Student: The target is a TrmB family transcriptional regulator from Halobacteria: MTIPDPTRETSTEVLPVDPPELETVLRAVFGLRGSESSAYLGLLRIPDSSAAEVAAELDRDRSNVNRSLRTLRERGLAERRRVLLEDGGHVYRYSPTPLPVVRERMHAALAEWTETAHDRVDEFGADTEPVATADSDHGDVYASRAED

The starting design is a 78-residue minibinder: SMGKYKEDIKELLKDKEFKEALKEGDKKDIIFMVEDFEEDNPTKSASEFAEYLKGLLKKAENEEEIKEFKEELYKAAQ

Computed backbone of the complex, before any changes:
Amino acid sequence: MTIPDPTRETSTEVLPVDPPELETVLRAVFGLRGSESSAYLGLLRIPDSSAAEVAAELDRDRSNVNRSLRTLRERGLAERRRVLLEDGGHVYRYSPTPLPVVRERMHAALAEWTETAHDRVDEFGADTEPVATADSDHGDVYASRAED
Amino acid sequence: SMGKYKEDIKELLKDKEFKEALKEGDKKDIIFMVEDFEEDNPTKSASEFAEYLKGLLKKAENEEEIKEFKEELYKAAQ
């Protein structure tokens, strides 16, 4: 086994981590599964559609799509209206929240998620710090994180 | 009364997902399944039935009233 040369520059990477796929980001940060995001994208292509029409567009089961649409509505990614038919029955029609609005919300949610992640990093190892370094003026804990 | 909708209730109770919502779901899950039934049956009578059941569920304020709703539902289907 080769011992590294002590004069060799140390990598600036803390831990090697693959960049996340979009699906991973959607699930971890926004709580969206692939079925829900595909339903939203389908609804963007055919706005003002019934669950049956969205299901046909996606080649999916109507009842399954309806569960995805429910999640989209709960997350503010779609709206529903009840439409009276000529025979007195009703059908629900779905419209997507516009993509630019959704992207803006996703960026805002990611920023908030990231702040929480920073807080968790700050907690890592905090209870192992020596008592002598716990004075009230010790570095930058609140102000630099909040302002930077 | 639920007795007016006996045949509609019997049809709805054939749906495994609706029965699962009754067994393990909350009020919102049950309402969702009633609306799902309406989407499969967009007739005037199905819409009136759906509105009736949703009206009862929306008025229920606690678990005891939901339990009473379920008991009356099964009773009407007999």

How does it sit?

Tutor: All structures and binding effects here are computed rather than measured. The binder lays its acidic helix 3 against an arginine-rich surface. Binder D29 pairs with target R70, E35 with R80, and E38 with R82, while D36, E39 and D40 surround target R62. Binder F32 rests on target N66, R67 and R70. From helix 2, E17 reaches target R67, and helix 4 meets the target's strands.

Student: What happens to affinity when E35N, D36E and E38R are introduced?

Tutor: Predicted affinity falls sharply, with no reliable pose. In helix 3, E35N removes the charge facing target R80, D36E lengthens the acid at R62, and E38R reverses the charge facing R82. Any of them could contribute.

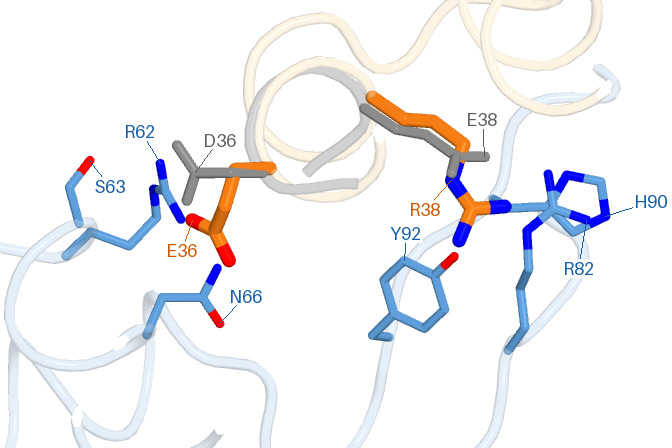
D36E and E38R overlaid on the earlier pose near target R62 and R82, with old side chains gray, new ones orange and target residues blue. Each close-up shows one of several predicted models, with close polar atoms joined by dashes; the text goes by what most predictions agree on, which may be fewer bonds.

Student: Tell me whether E35D with E39N affects binding.

Tutor: It seems to: predicted binding weakens greatly, and placement is uncertain. Both helix 3 glutamates lie against target Y92 while pairing with R80 and R62, so shorter reach or lost charge may matter.

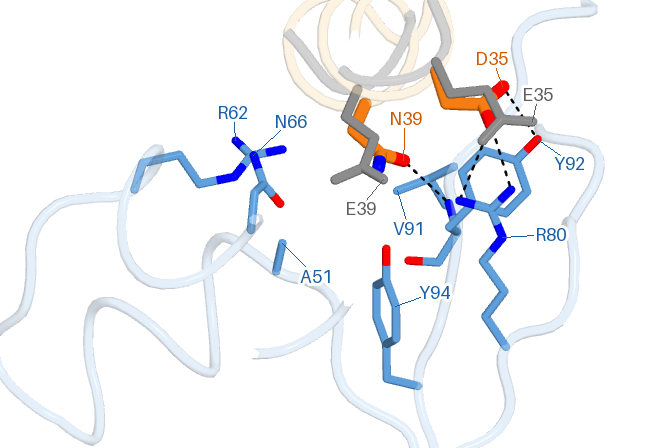
E35D and E39N with target R62, R80, Y92 and Y94.

Student: Is the E17D mutant worth pursuing?

Tutor: Yes, it is predicted to bind better and becomes the running best. Either acid on helix 2 forms a salt bridge with target R67, so the contacts don't explain the gain.

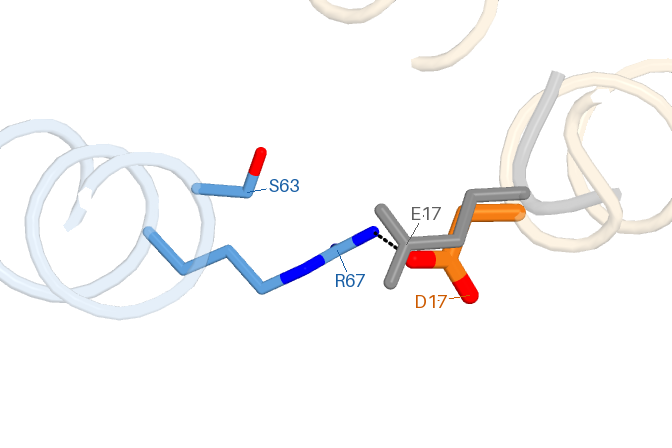
E17D beside target S63 and R67.

Student: What do E38Y and D40N do to affinity?

Tutor: Computed affinity drops far below the running best, without a dependable pose. Helix 3 gives up the acids paired with target R82 and R62, and neutral replacements probably attract those arginines less.

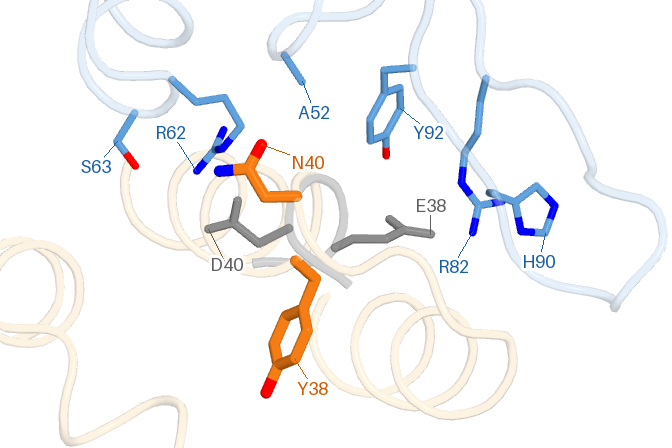
E38Y and D40N overlaid on the earlier pose, near target R62 and R82.

Student: Does D17R with K54S affect binding?

Tutor: It seems to: predicted binding improves, and both edits carry forward. R17 trades the salt bridge for packing against target R67, despite their like charges. In helix 4, S54 loses a hydrogen bond to target Y92 but removes a positive charge near R82. Elsewhere, binder E39 gains a hydrogen bond to target N66, while E38 loses one to Y92. Neither edit can be credited alone.

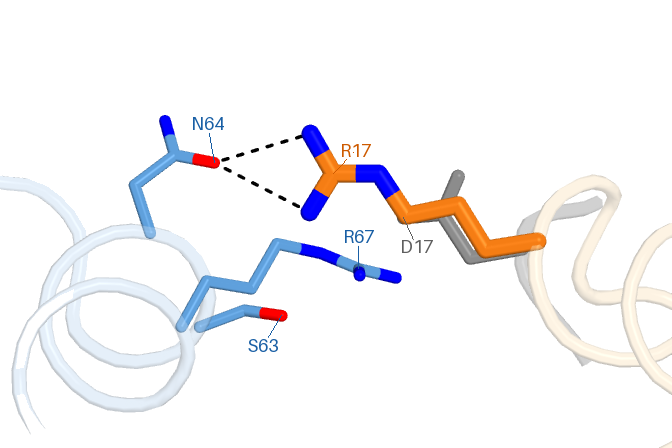
D17R beside target S63, N64 and R67.

Student: Is R17E with F32E worth pursuing?

Tutor: No, it is expected to bind far worse, and no pose is trustworthy. An acid at binder position 17 is tolerated in the starting design, so suspicion falls on losing the helix 3 ring that covers target N66, R67 and R70.

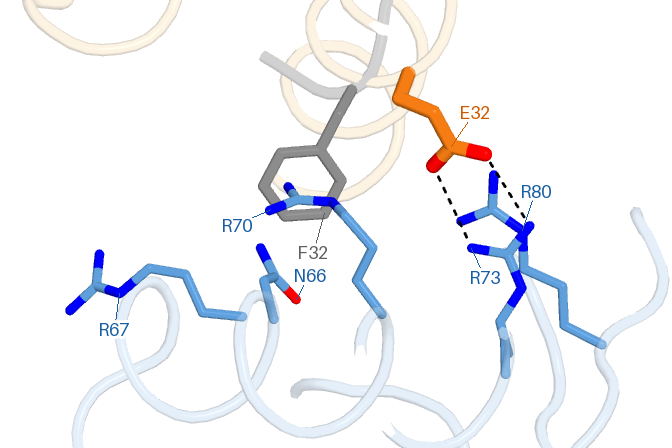
F32E with target N66, R67 and R70.

Student: What happens with D15W, E51D and S54K?

Tutor: Predicted affinity rises, making this the running best. W15, in a loop, grazes target R62, where D15 has no lasting contact. In helix 4, D51 keeps the salt bridge to target R82 but loses the packing, and K54 regains its hydrogen bond to target Y92, again close to R82. Binder S47 also recovers a hydrogen bond to target H90. Each edit's share is unknown.

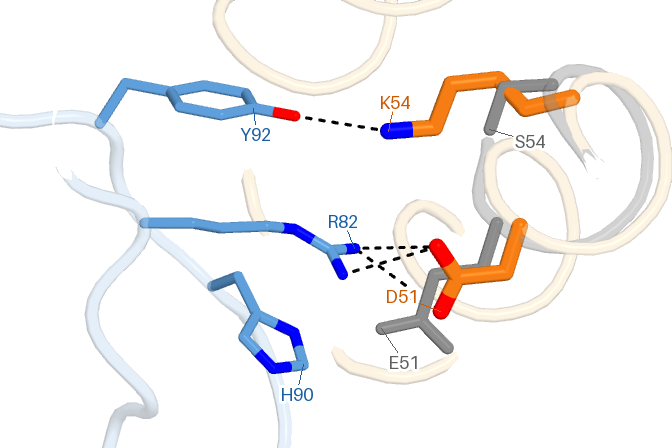
E51D and S54K with target R82, H90 and Y92.

Student: Tell me whether F32Q affects binding.

Tutor: It seems to: modelled binding weakens greatly. Glutamine leaves the ring's patch and hydrogen-bonds to target R73. The binder shifts, and its D29 loses target R70. This single edit suggests that a broad ring lying on the arginine side chains helps hold helix 3 in place.

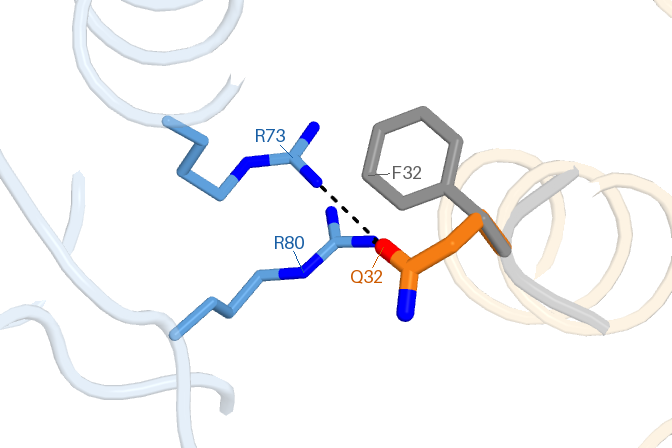
F32Q near target R73 and R80, with the old binder overlaid on the new pose.

Student: Is E38D worth pursuing?

Tutor: No, it is predicted to bind worse. This helix 3 acid loses its salt bridge with target R82 and only brushes H90, to which binder S47 also loses a hydrogen bond. Aspartate has the same charge but is one carbon shorter, so reach appears to matter.

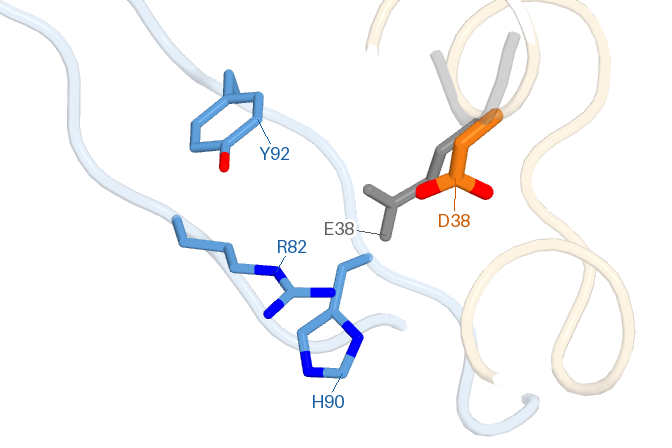
E38D with target R82, H90 and Y92.

Student: How does affinity respond to D36L?

Tutor: It falls steeply in the prediction, leaving the pose unresolved. From helix 3, D36 pairs with target R62 and hydrogen-bonds to S63 and N66. Leucine's similarly branched but nonpolar side chain can do neither, which probably explains the loss.

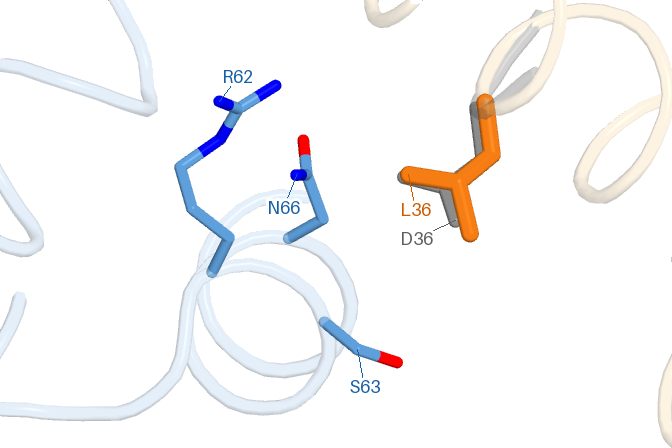
D36L with target R62, S63 and N66.

Student: Does D40K change binding?

Tutor: Apparently so: predicted binding is much weaker. Lysine on helix 3 still lies against target R62, but the salt bridge is gone. Binder D36 also loses hydrogen bonds to target R62 and S63, so the disturbance seems to spread a helical turn away.

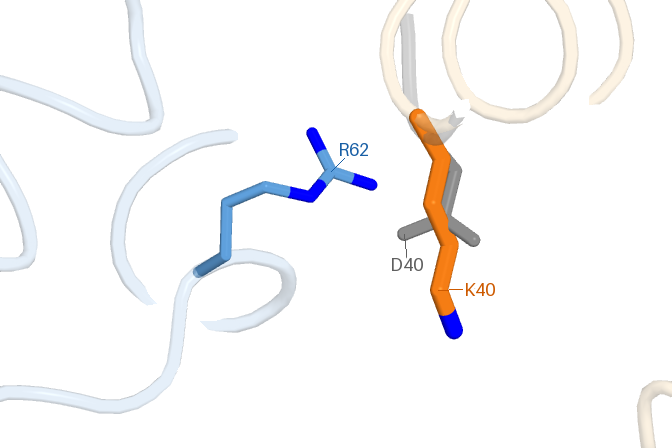
D40K beside target R62.

Student: Is the mutant with E38L and K44L worth pursuing?

Tutor: No, computed binding is far worse, with no settled pose. E38L removes the acid paired with target R82, and K44L replaces a helix 4 residue resting on target G88. The lost acid is a plausible cause, though the effects aren't separated.

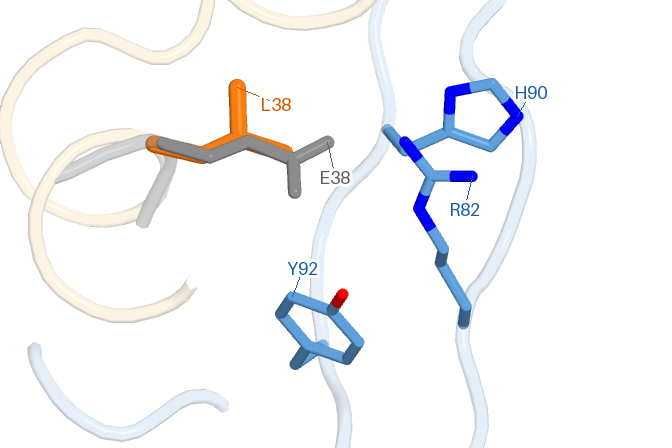
E38L overlaid on the earlier pose, near target R82, H90 and Y92.

Student: What happens to affinity with E38K alone?

Tutor: Predicted affinity falls sharply, and the binder has no convincing placement. A positive side chain replaces the partner of target R82, probably turning attraction into repulsion.

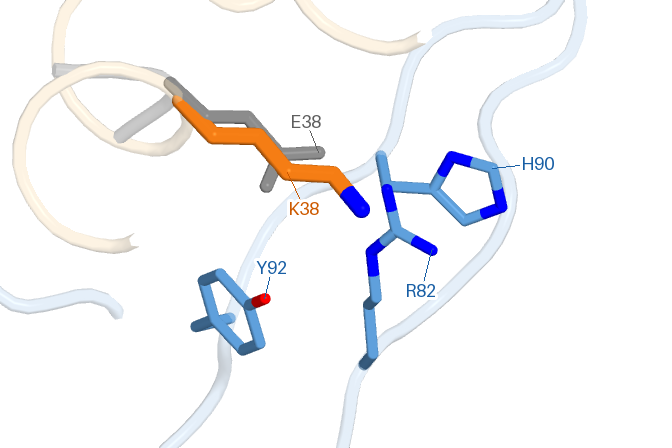
E38K overlaid on the earlier pose, near target R82, H90 and Y92.

Student: Tell me whether R17E with F32E affects binding in the current running best.

Tutor: It seems to: predicted binding again weakens greatly. Both residues give up packing on target R67, with E17 now pairing with target R70 and E32 with R73. Binder D36 trades target R62 for R70 and R80. These new salt bridges apparently cannot replace the original arrangement.

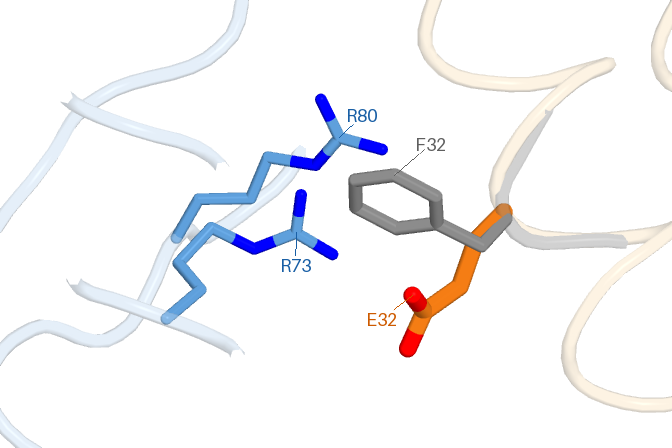
F32E near target R73 and R80, with the old binder overlaid on the new pose.

Student: Is D40W worth pursuing?

Tutor: No, it is modelled to bind far worse. Tryptophan stays against target R62 without pairing with its charge, and binder D36 loses its own salt bridge there, plus hydrogen bonds to R62 and S63. Bulk seems a poor substitute for the acid.

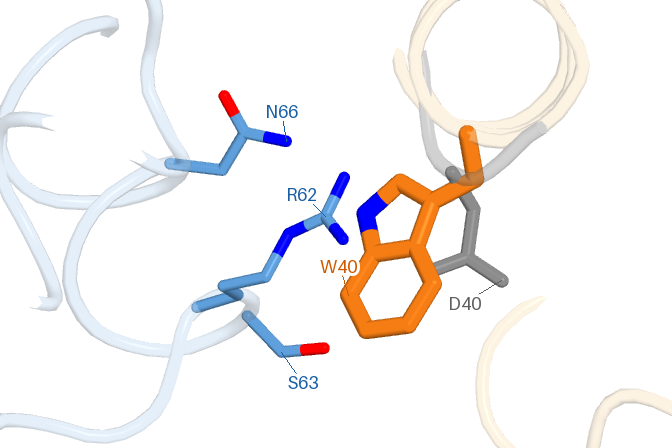
D40W with target R62, S63 and N66.

Student: What does F32D do to affinity?

Tutor: Expected affinity drops a long way. Aspartate pairs with target R73 instead of covering N66, R67 and R70, and binder D29 loses its salt bridge. As with glutamine and glutamate, a polar contact seems not to make up for the ring.

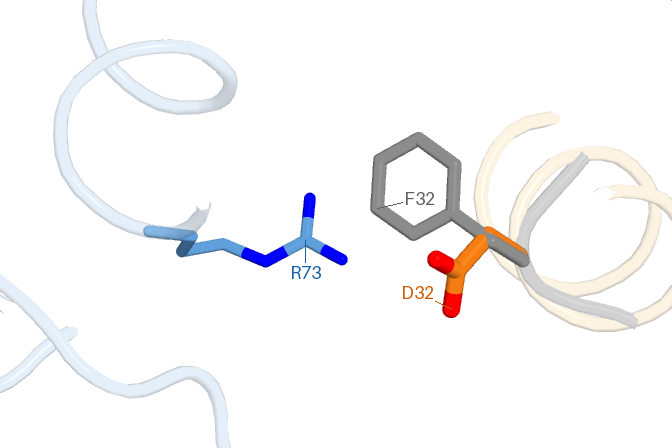
F32D near target R73, with the old binder overlaid on the new pose.

Student: Do E39Q and D40N affect binding?

Tutor: They seem to: predicted binding is much weaker, with no clear pose. In the running best, E39 hydrogen-bonds to target N66 and Y94 and leans on Y92, while D40 pairs with target R62. Amides roughly preserve both shapes, which points to charge at one or both helix 3 positions.

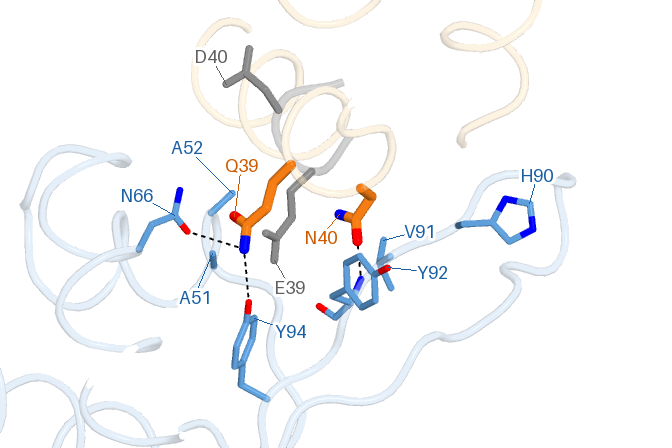
E39Q and D40N with target N66, Y92 and Y94.

Student: Is combining E38D, D40A and P42V worthwhile?

Tutor: No, predicted binding is far worse and the pose is undetermined. The edits shorten the acid facing target R82, remove one facing R62, and replace a loop proline that skims target L85, G89 and H90. E38D alone costs less, so the other edits probably add to the loss.

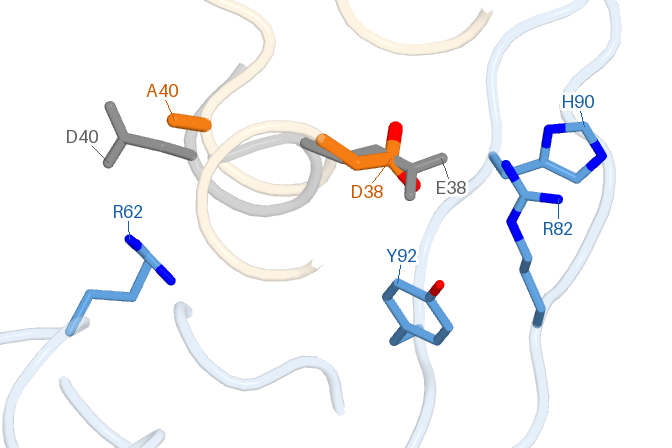
E38D and D40A overlaid on the earlier pose, near target R62 and R82.

Student: Which design is best overall?

Tutor: The one carrying D15W, E17R and E51D relative to the start: SMGKYKEDIKELLKWKRFKEALKEGDKKDIIFMVEDFEEDNPTKSASEFADYLKGLLKKAENEEEIKEFKEELYKAAQ

It is predicted to bind far better than the starting design, and its interface is modelled with confidence.

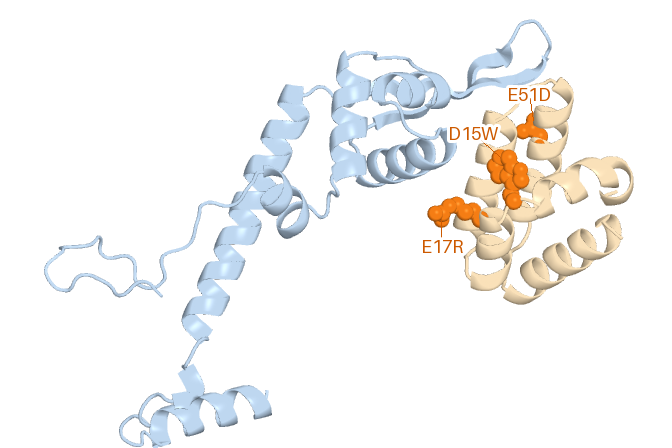
The whole final complex, with the target pale blue, the binder pale orange and side chains that differ from the start as orange spheres.

Student: What does this target want from a binder?

Tutor: The predictions favor an acidic helix 3 with an aromatic anchor, F32, lying across target N66, R67 and R70. They favor aspartates at binder positions 36 and 40 for target R62, and glutamate at 38, long enough to reach R82. Binder E35 and E39 look worth keeping for target R80, N66, Y92 and Y94, though they change only in combinations. Binder D29 pairs with target R70 but is untested.

At the edges, the predictions allow either charge at binder position 17 and either acid at 51, while K44, S47 and K54 meet the target's strands. They disfavor polar replacements for F32, shortening E38, and neutralizing or reversing the central acids, even when new salt bridges form elsewhere.